Researcher: A tryptophan sits on a loop at this site, near a pair of phenylalanines. The target is a PPOX class F420-dependent oxidoreductase from Actinomycetes: MALPAEARALLTAPNFAFVATLQPDGSPQTSIVWVKSDEEAVYFSTLKDRRKYANLARDPRVSLIVQDPEDPQRYVEVRGRAALSDDPERTLIEELALAYTGKPFRQEAPDKVRVIVRVVPEKVVHYAGPGQVRHLS

The starting design is a 73-residue minibinder with three helices: SLEERQYKNLVSAYILMKRFLESGNASSDSKEYLRKMYDFIVAYYKYLKNGGKDEDFSFDGKTLDDFYDFINS

Modeller: Every structure and binding outcome here is a computed prediction, with no experimental measurement behind it. Each round mutates the binder and is compared with the best design so far.

Researcher: What does R19D+S73A do?

Modeller: It ranks about the same, so the starting design stays. Binder Arg19 only grazes target Pro72, leaving aspartate little to lose. At the binder's tip, Ala73 keeps serine's hydrogen bonds to target Thr46 and Lys52, which come from the backbone.

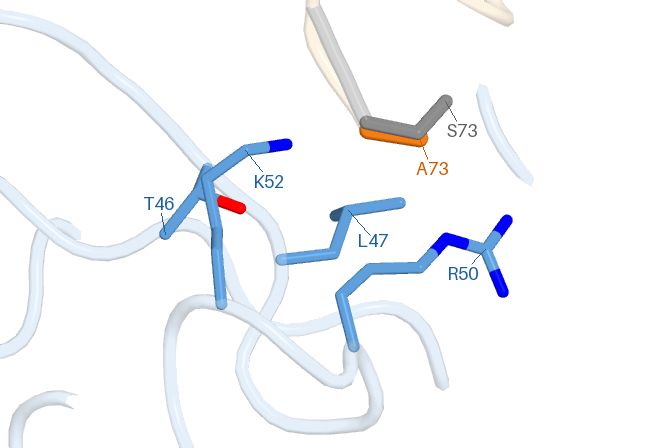
S73A near target Thr46, Arg50 and Lys52, with the old side chain gray, the new one orange and target residues blue. In every panel, a dashed line is a polar contact in that particular model; the text counts only contacts that most of the models share.

Researcher: And L10I, in helix 1?

Modeller: Predicted binding is essentially unchanged, and leucine stays. Both isomers rest against target Phe16, offering similar hydrocarbon to its ring.

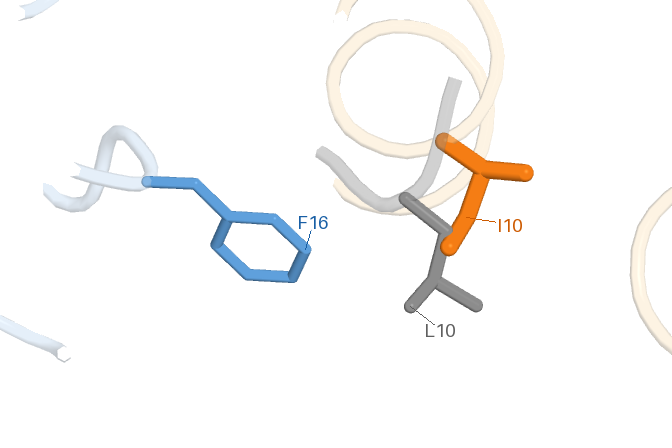
L10I beside target Phe16.

Researcher: How does K8E+L16R+S73I fare?

Modeller: It ranks worse and is dropped, with no reliable pose to inspect. Originally, binder Lys8 pairs with target Glu70, Leu16 covers target Phe18, Ile65 and Gln67, and Ser73 meets target Arg50. Glutamate might repel Glu70, but no mutation can be singled out.

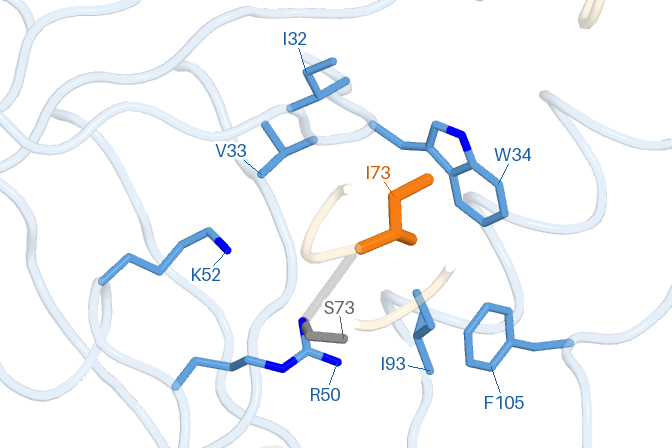
S73I with target Trp34, Arg50 and Lys52.

Researcher: What about K8E+A13L+M17I+N72I?

Modeller: That is a poorer predicted binder, and its placement is uncertain. Besides reversing the same charge, it reshapes two side chains facing target Ile32. Isoleucine also lacks the amide with which binder Asn72 can bond to the backbone of target Trp34. Any of these could contribute.

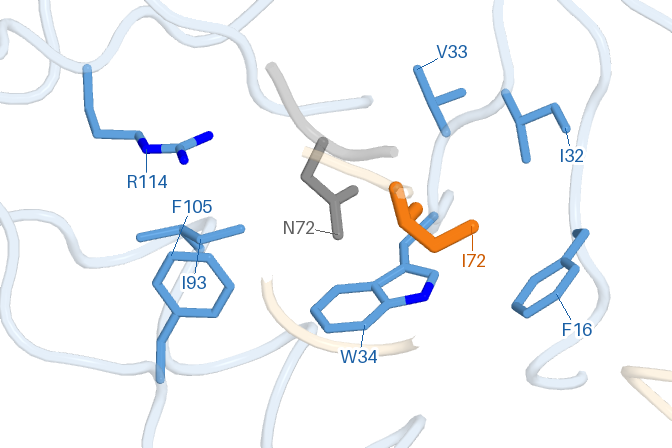
N72I with target Trp34, Ile93 and Arg114.

Researcher: And L2W+N9H+I71L+N72D?

Modeller: A predicted loss, again without a dependable pose. Binder Leu2 originally touches target Thr101, and Ile71 nestles among target Phe16, Ile32 and Trp34. The replaced asparagines bond to the target backbone at Pro14 and Trp34. Aspartate cannot donate such a bond, which is one possible cause among several.

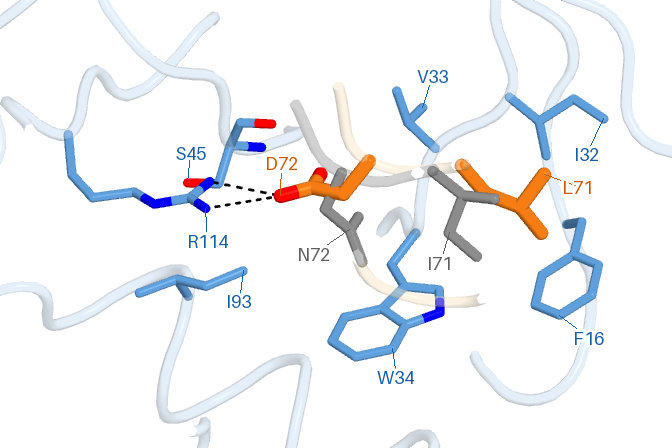
N72D and I71L with target Phe16, Ile32 and Trp34.

Researcher: What happens with R5L+L10I?

Modeller: The ranking holds level, so the start remains the best design so far. Binder Leu5 leans on target Pro14 as arginine does. Ile10 loses steady contact with target Phe16, while binder Leu2 picks up target Tyr100, perhaps in compensation.

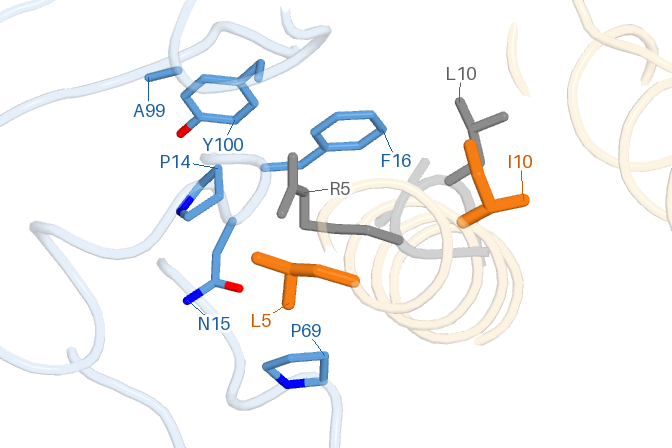
R5L and L10I near target Pro14, Phe16 and Tyr100.

Researcher: How about I15H+S30N?

Modeller: Predicted binding is stronger, and both mutations carry forward. In helix 2, Ser30 hardly reaches target Thr30, whereas the longer asparagine hydrogen-bonds to it, backbone included, and lies against target Gln29. Binder His15 gives up isoleucine's contact with target Pro72. Asparagine seems the likelier contributor, though the round does not separate them.

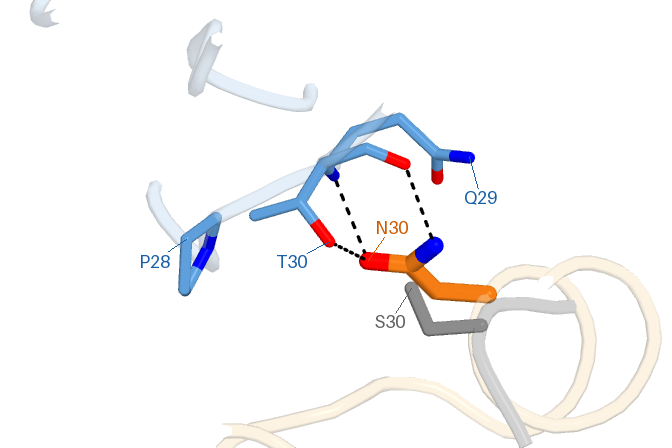
S30N by target Pro28, Gln29 and Thr30, with the old binder overlaid on the new pose.

Researcher: What comes of M17L+S27D+D65E+D69A?

Modeller: It ranks better and becomes the best design so far. Binder Asp27, in a loop, turns a glancing contact with target Gln23 into a hydrogen bond. Leu17 covers target Phe18 and Ile32 as methionine does. In helix 3, Glu65 and Ala69 still touch target Arg106, although alanine forfeits a salt bridge. The credit belongs to the set.

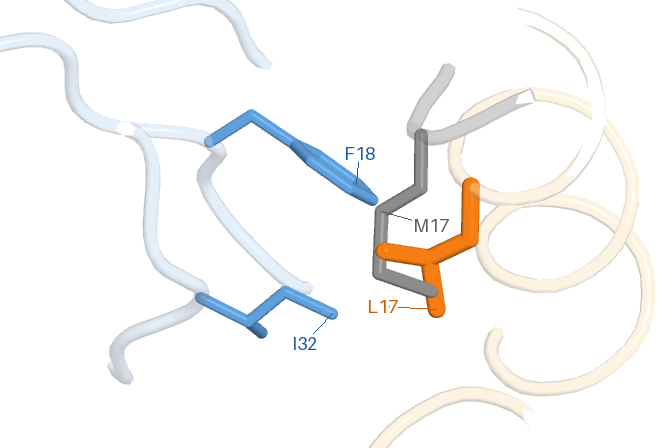
M17L against target Phe18 and Ile32.

Researcher: And Y14K?

Modeller: A predicted gain, and it is kept. Neither tyrosine nor lysine at this helix 1 position touches the target consistently. Neighbouring binder Ala13 gains contact with target Phe18, but the contacts offer no direct explanation.

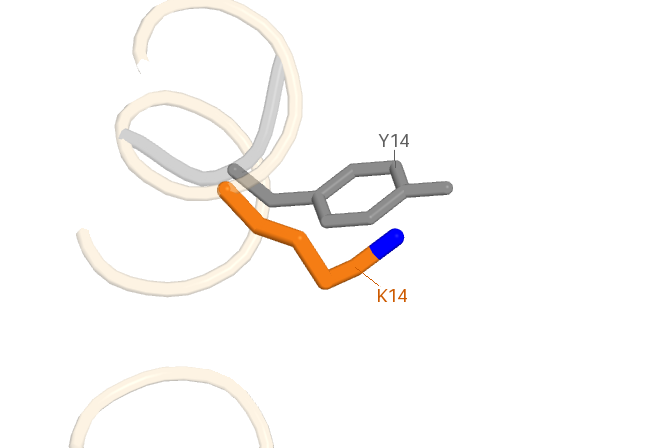
Y14K, with no target residue near enough to draw.

Researcher: What does L16R+F20L+E65D give?

Modeller: It is predicted to bind more tightly, and all three are adopted. Binder Arg16 and Leu20 both stay on target Phe18, though position 16 lets go of target Gln67. The restored Asp65 still touches target Arg106. No new contact explains the gain. L16R also appears in an earlier losing combination, so that loss does not rule out arginine here.

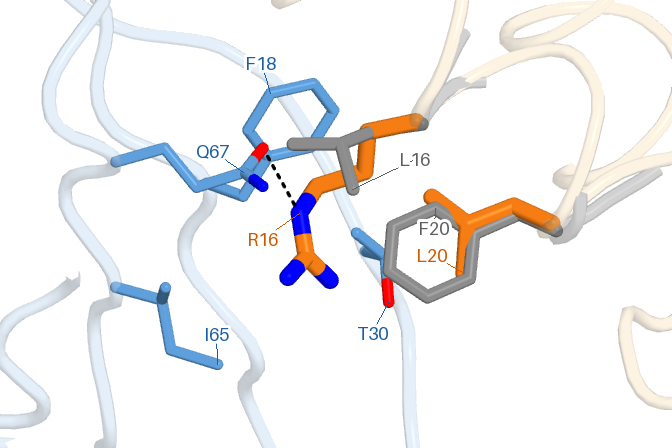
L16R and F20L with target Phe18, Thr30, Ile65 and Gln67.

Researcher: How does S12A+Y68L compare?

Modeller: It ranks far worse and is discarded. Binder Ala12 loses serine's hydroxyl but bonds to target Gln67 through its backbone. In helix 3, Tyr68 spans target Trp34 and Thr101, while leucine reaches only Trp34. Binder Ile71 also loses that tryptophan. Either mutation could be responsible on this evidence.

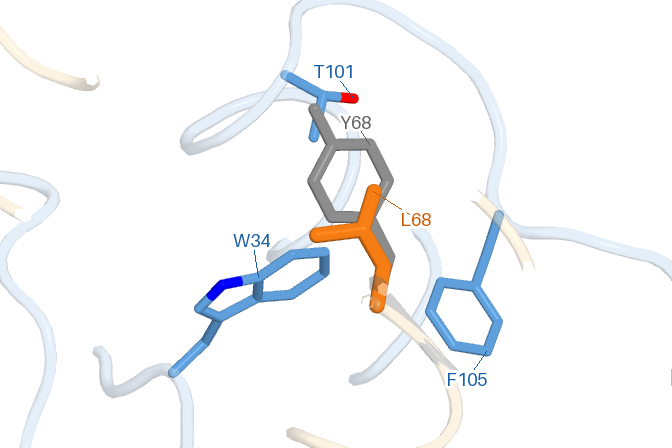
Y68L with target Trp34, Thr101 and Phe105.

Researcher: And N9Y+A13W+R16I+Y33S?

Modeller: Predicted binding is much weaker. Binder Tyr9 finds new contacts around target Phe16 but drops the bond to target Pro14. Trp13 loses alanine's contact with target Phe18, which Ile16 still touches. In helix 2, Ser33 loses tyrosine's hold on target Ser31 and the Ile32 backbone. Crowding along helix 1 and a gap beside helix 2 are both plausible causes.

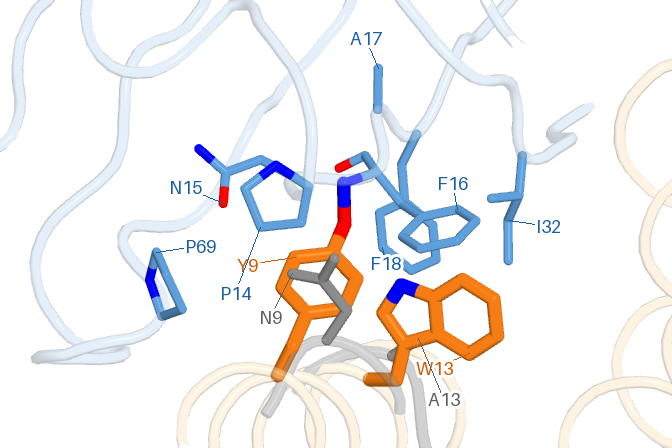
N9Y and A13W near target Pro14, Phe16 and Phe18.

Researcher: What about R5V+Y33L+D66W+S73D?

Modeller: A large predicted loss. Binder Asp73 adds a salt bridge to target Arg50 and a backbone bond to target Leu47. However, Val5 cannot keep arginine's bond to target Asn15, Leu33 parts from the target strand, and Trp66 loses the salt bridge to target Arg106. The losses apparently outweigh the additions.

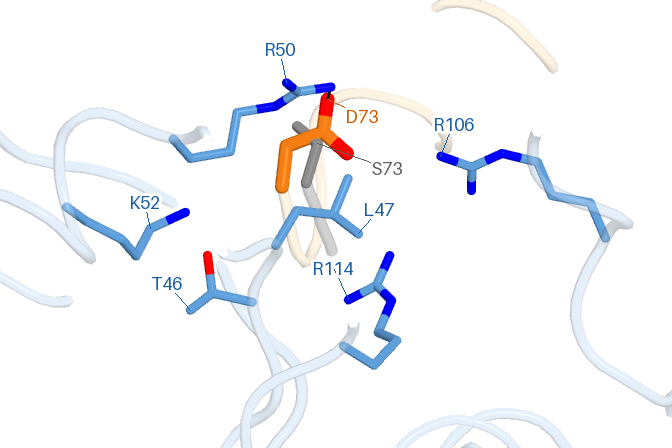
S73D with target Thr46, Leu47, Arg50 and Lys52.

Researcher: Where does H15K land?

Modeller: About level, so histidine stays. Neither side chain holds a target contact. Binder Asn72 loses its bond to target Trp34 and Ser12 gains target Pro69, with no evident net effect.

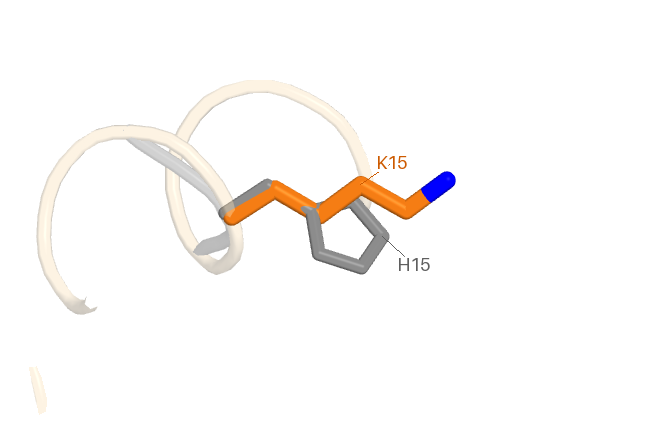
H15K, with no target residue within drawing range.

Researcher: And Y68L by itself?

Modeller: It is a far poorer predicted binder, so this mutation needs no help from S12A. Leucine again touches target Trp34 but misses Thr101. Binder Ile71 comes off that tryptophan, and binder Leu2 off target Tyr100 and Thr101. The long aromatic side chain probably supports the packing around it.

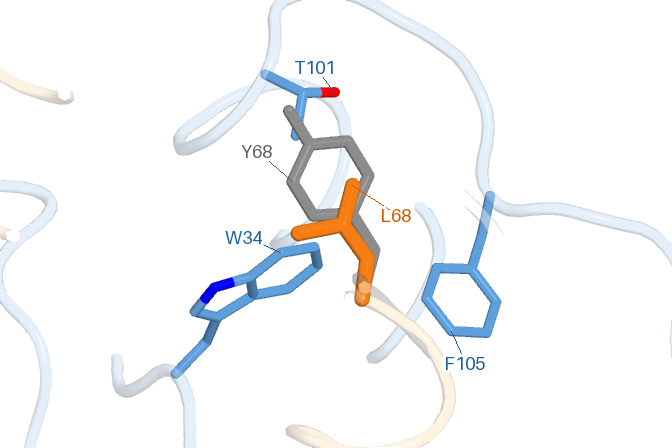
Y68L alone, beside target Trp34, Thr101 and Phe105.

Researcher: What does L10M do?

Modeller: It ranks far worse. Methionine loses leucine's contact with target Phe16, and the pose shifts: the start of helix 1 leaves target Pro14, Tyr100 and Thr101, while binder Tyr38 meets target Phe16 and Phe18. Since isoleucine is tolerated in the starting design, even when that contact lapses, a compact branched shape may matter more than the contact itself.

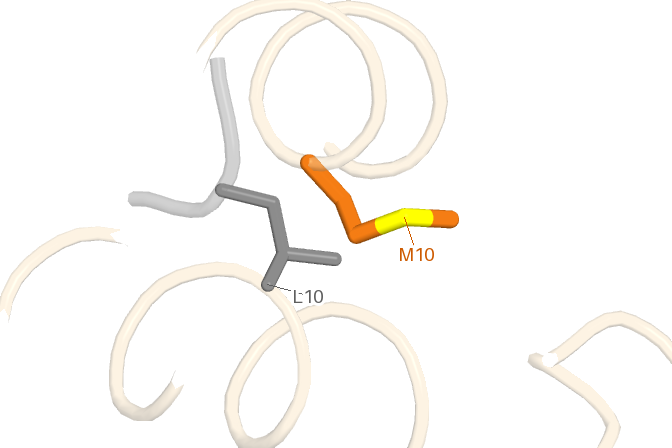
L10M, with the old binder overlaid on the new pose and no target residue close enough to draw.

Researcher: How does K18E+Y68L do?

Modeller: It is predicted to bind more weakly and is set aside. Binder position 18 has no lasting target contact with either charge. Leu68 again misses target Thr101, and Ile71 loses target Trp34. Binder Gln6 gains a bond to the backbone of target Tyr100, which may soften the loss.

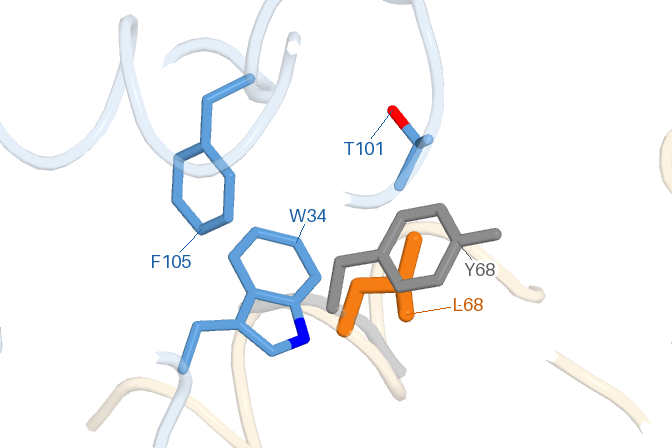
Y68L near target Trp34, Thr101 and Phe105.

Researcher: And D29R, in helix 2?

Modeller: There is no clear predicted change, and aspartate stays. A salt bridge with target Arg51 gives way to two positive charges side by side, still in contact. The contacts do not explain why this is tolerated, though water can screen surface charges.

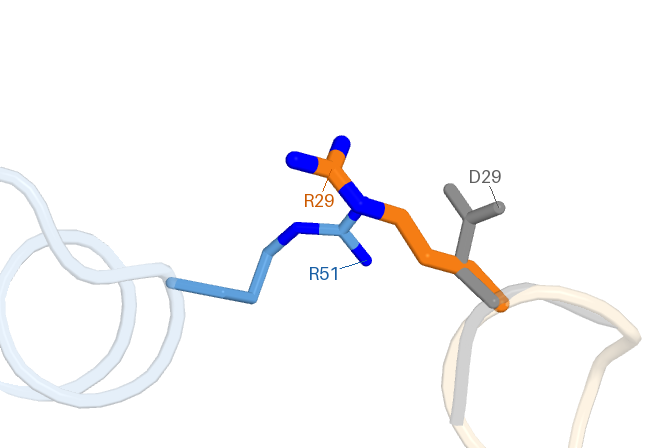
D29R beside target Arg51.

Researcher: Which design is best overall?

Modeller: The one carrying Y14K+I15H+L16R+M17L+F20L+S27D+S30N+D69A. It ranks far better than the start, and its interface is confidently predicted: SLEERQYKNLVSAKHRLKRLLESGNADSDNKEYLRKMYDFIVAYYKYLKNGGKDEDFSFDGKTLDDFYAFINS

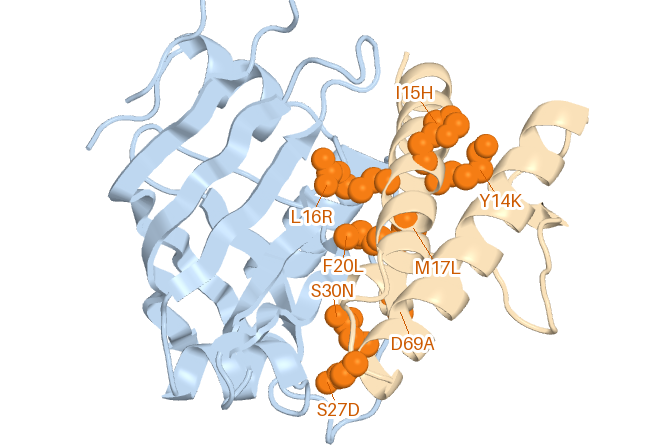
The final complex, with the target pale blue, the binder pale orange and side chains that differ from the start as orange spheres.

Researcher: So what does this target want from a binder?

Modeller: The predictions favor hydrophobic cover over target Phe16, Phe18, Ile32 and Trp34, supplied by binder Leu10, Ala13, Leu17, Leu20, Tyr68 and Ile71. The clearest evidence supports tyrosine at 68, spanning target Trp34 and Thr101, and a branched aliphatic residue at 10.

Around that core, they favor side chains that hydrogen-bond to the target backbone, namely binder Asn9, Asn30, Tyr33 and Asn72, along with aspartates at 27 and 66 facing target Arg51 and Arg106. Those preferences rest on combined mutations and are less certain. Lysine is favored over tyrosine at binder position 14 despite having no steady contact, while 29 accepts either charge.

The predictions argue against Y68L and L10M and, more tentatively, against bulky residues at binder position 13, glutamate at 8 opposite target Glu70, and replacing Tyr33.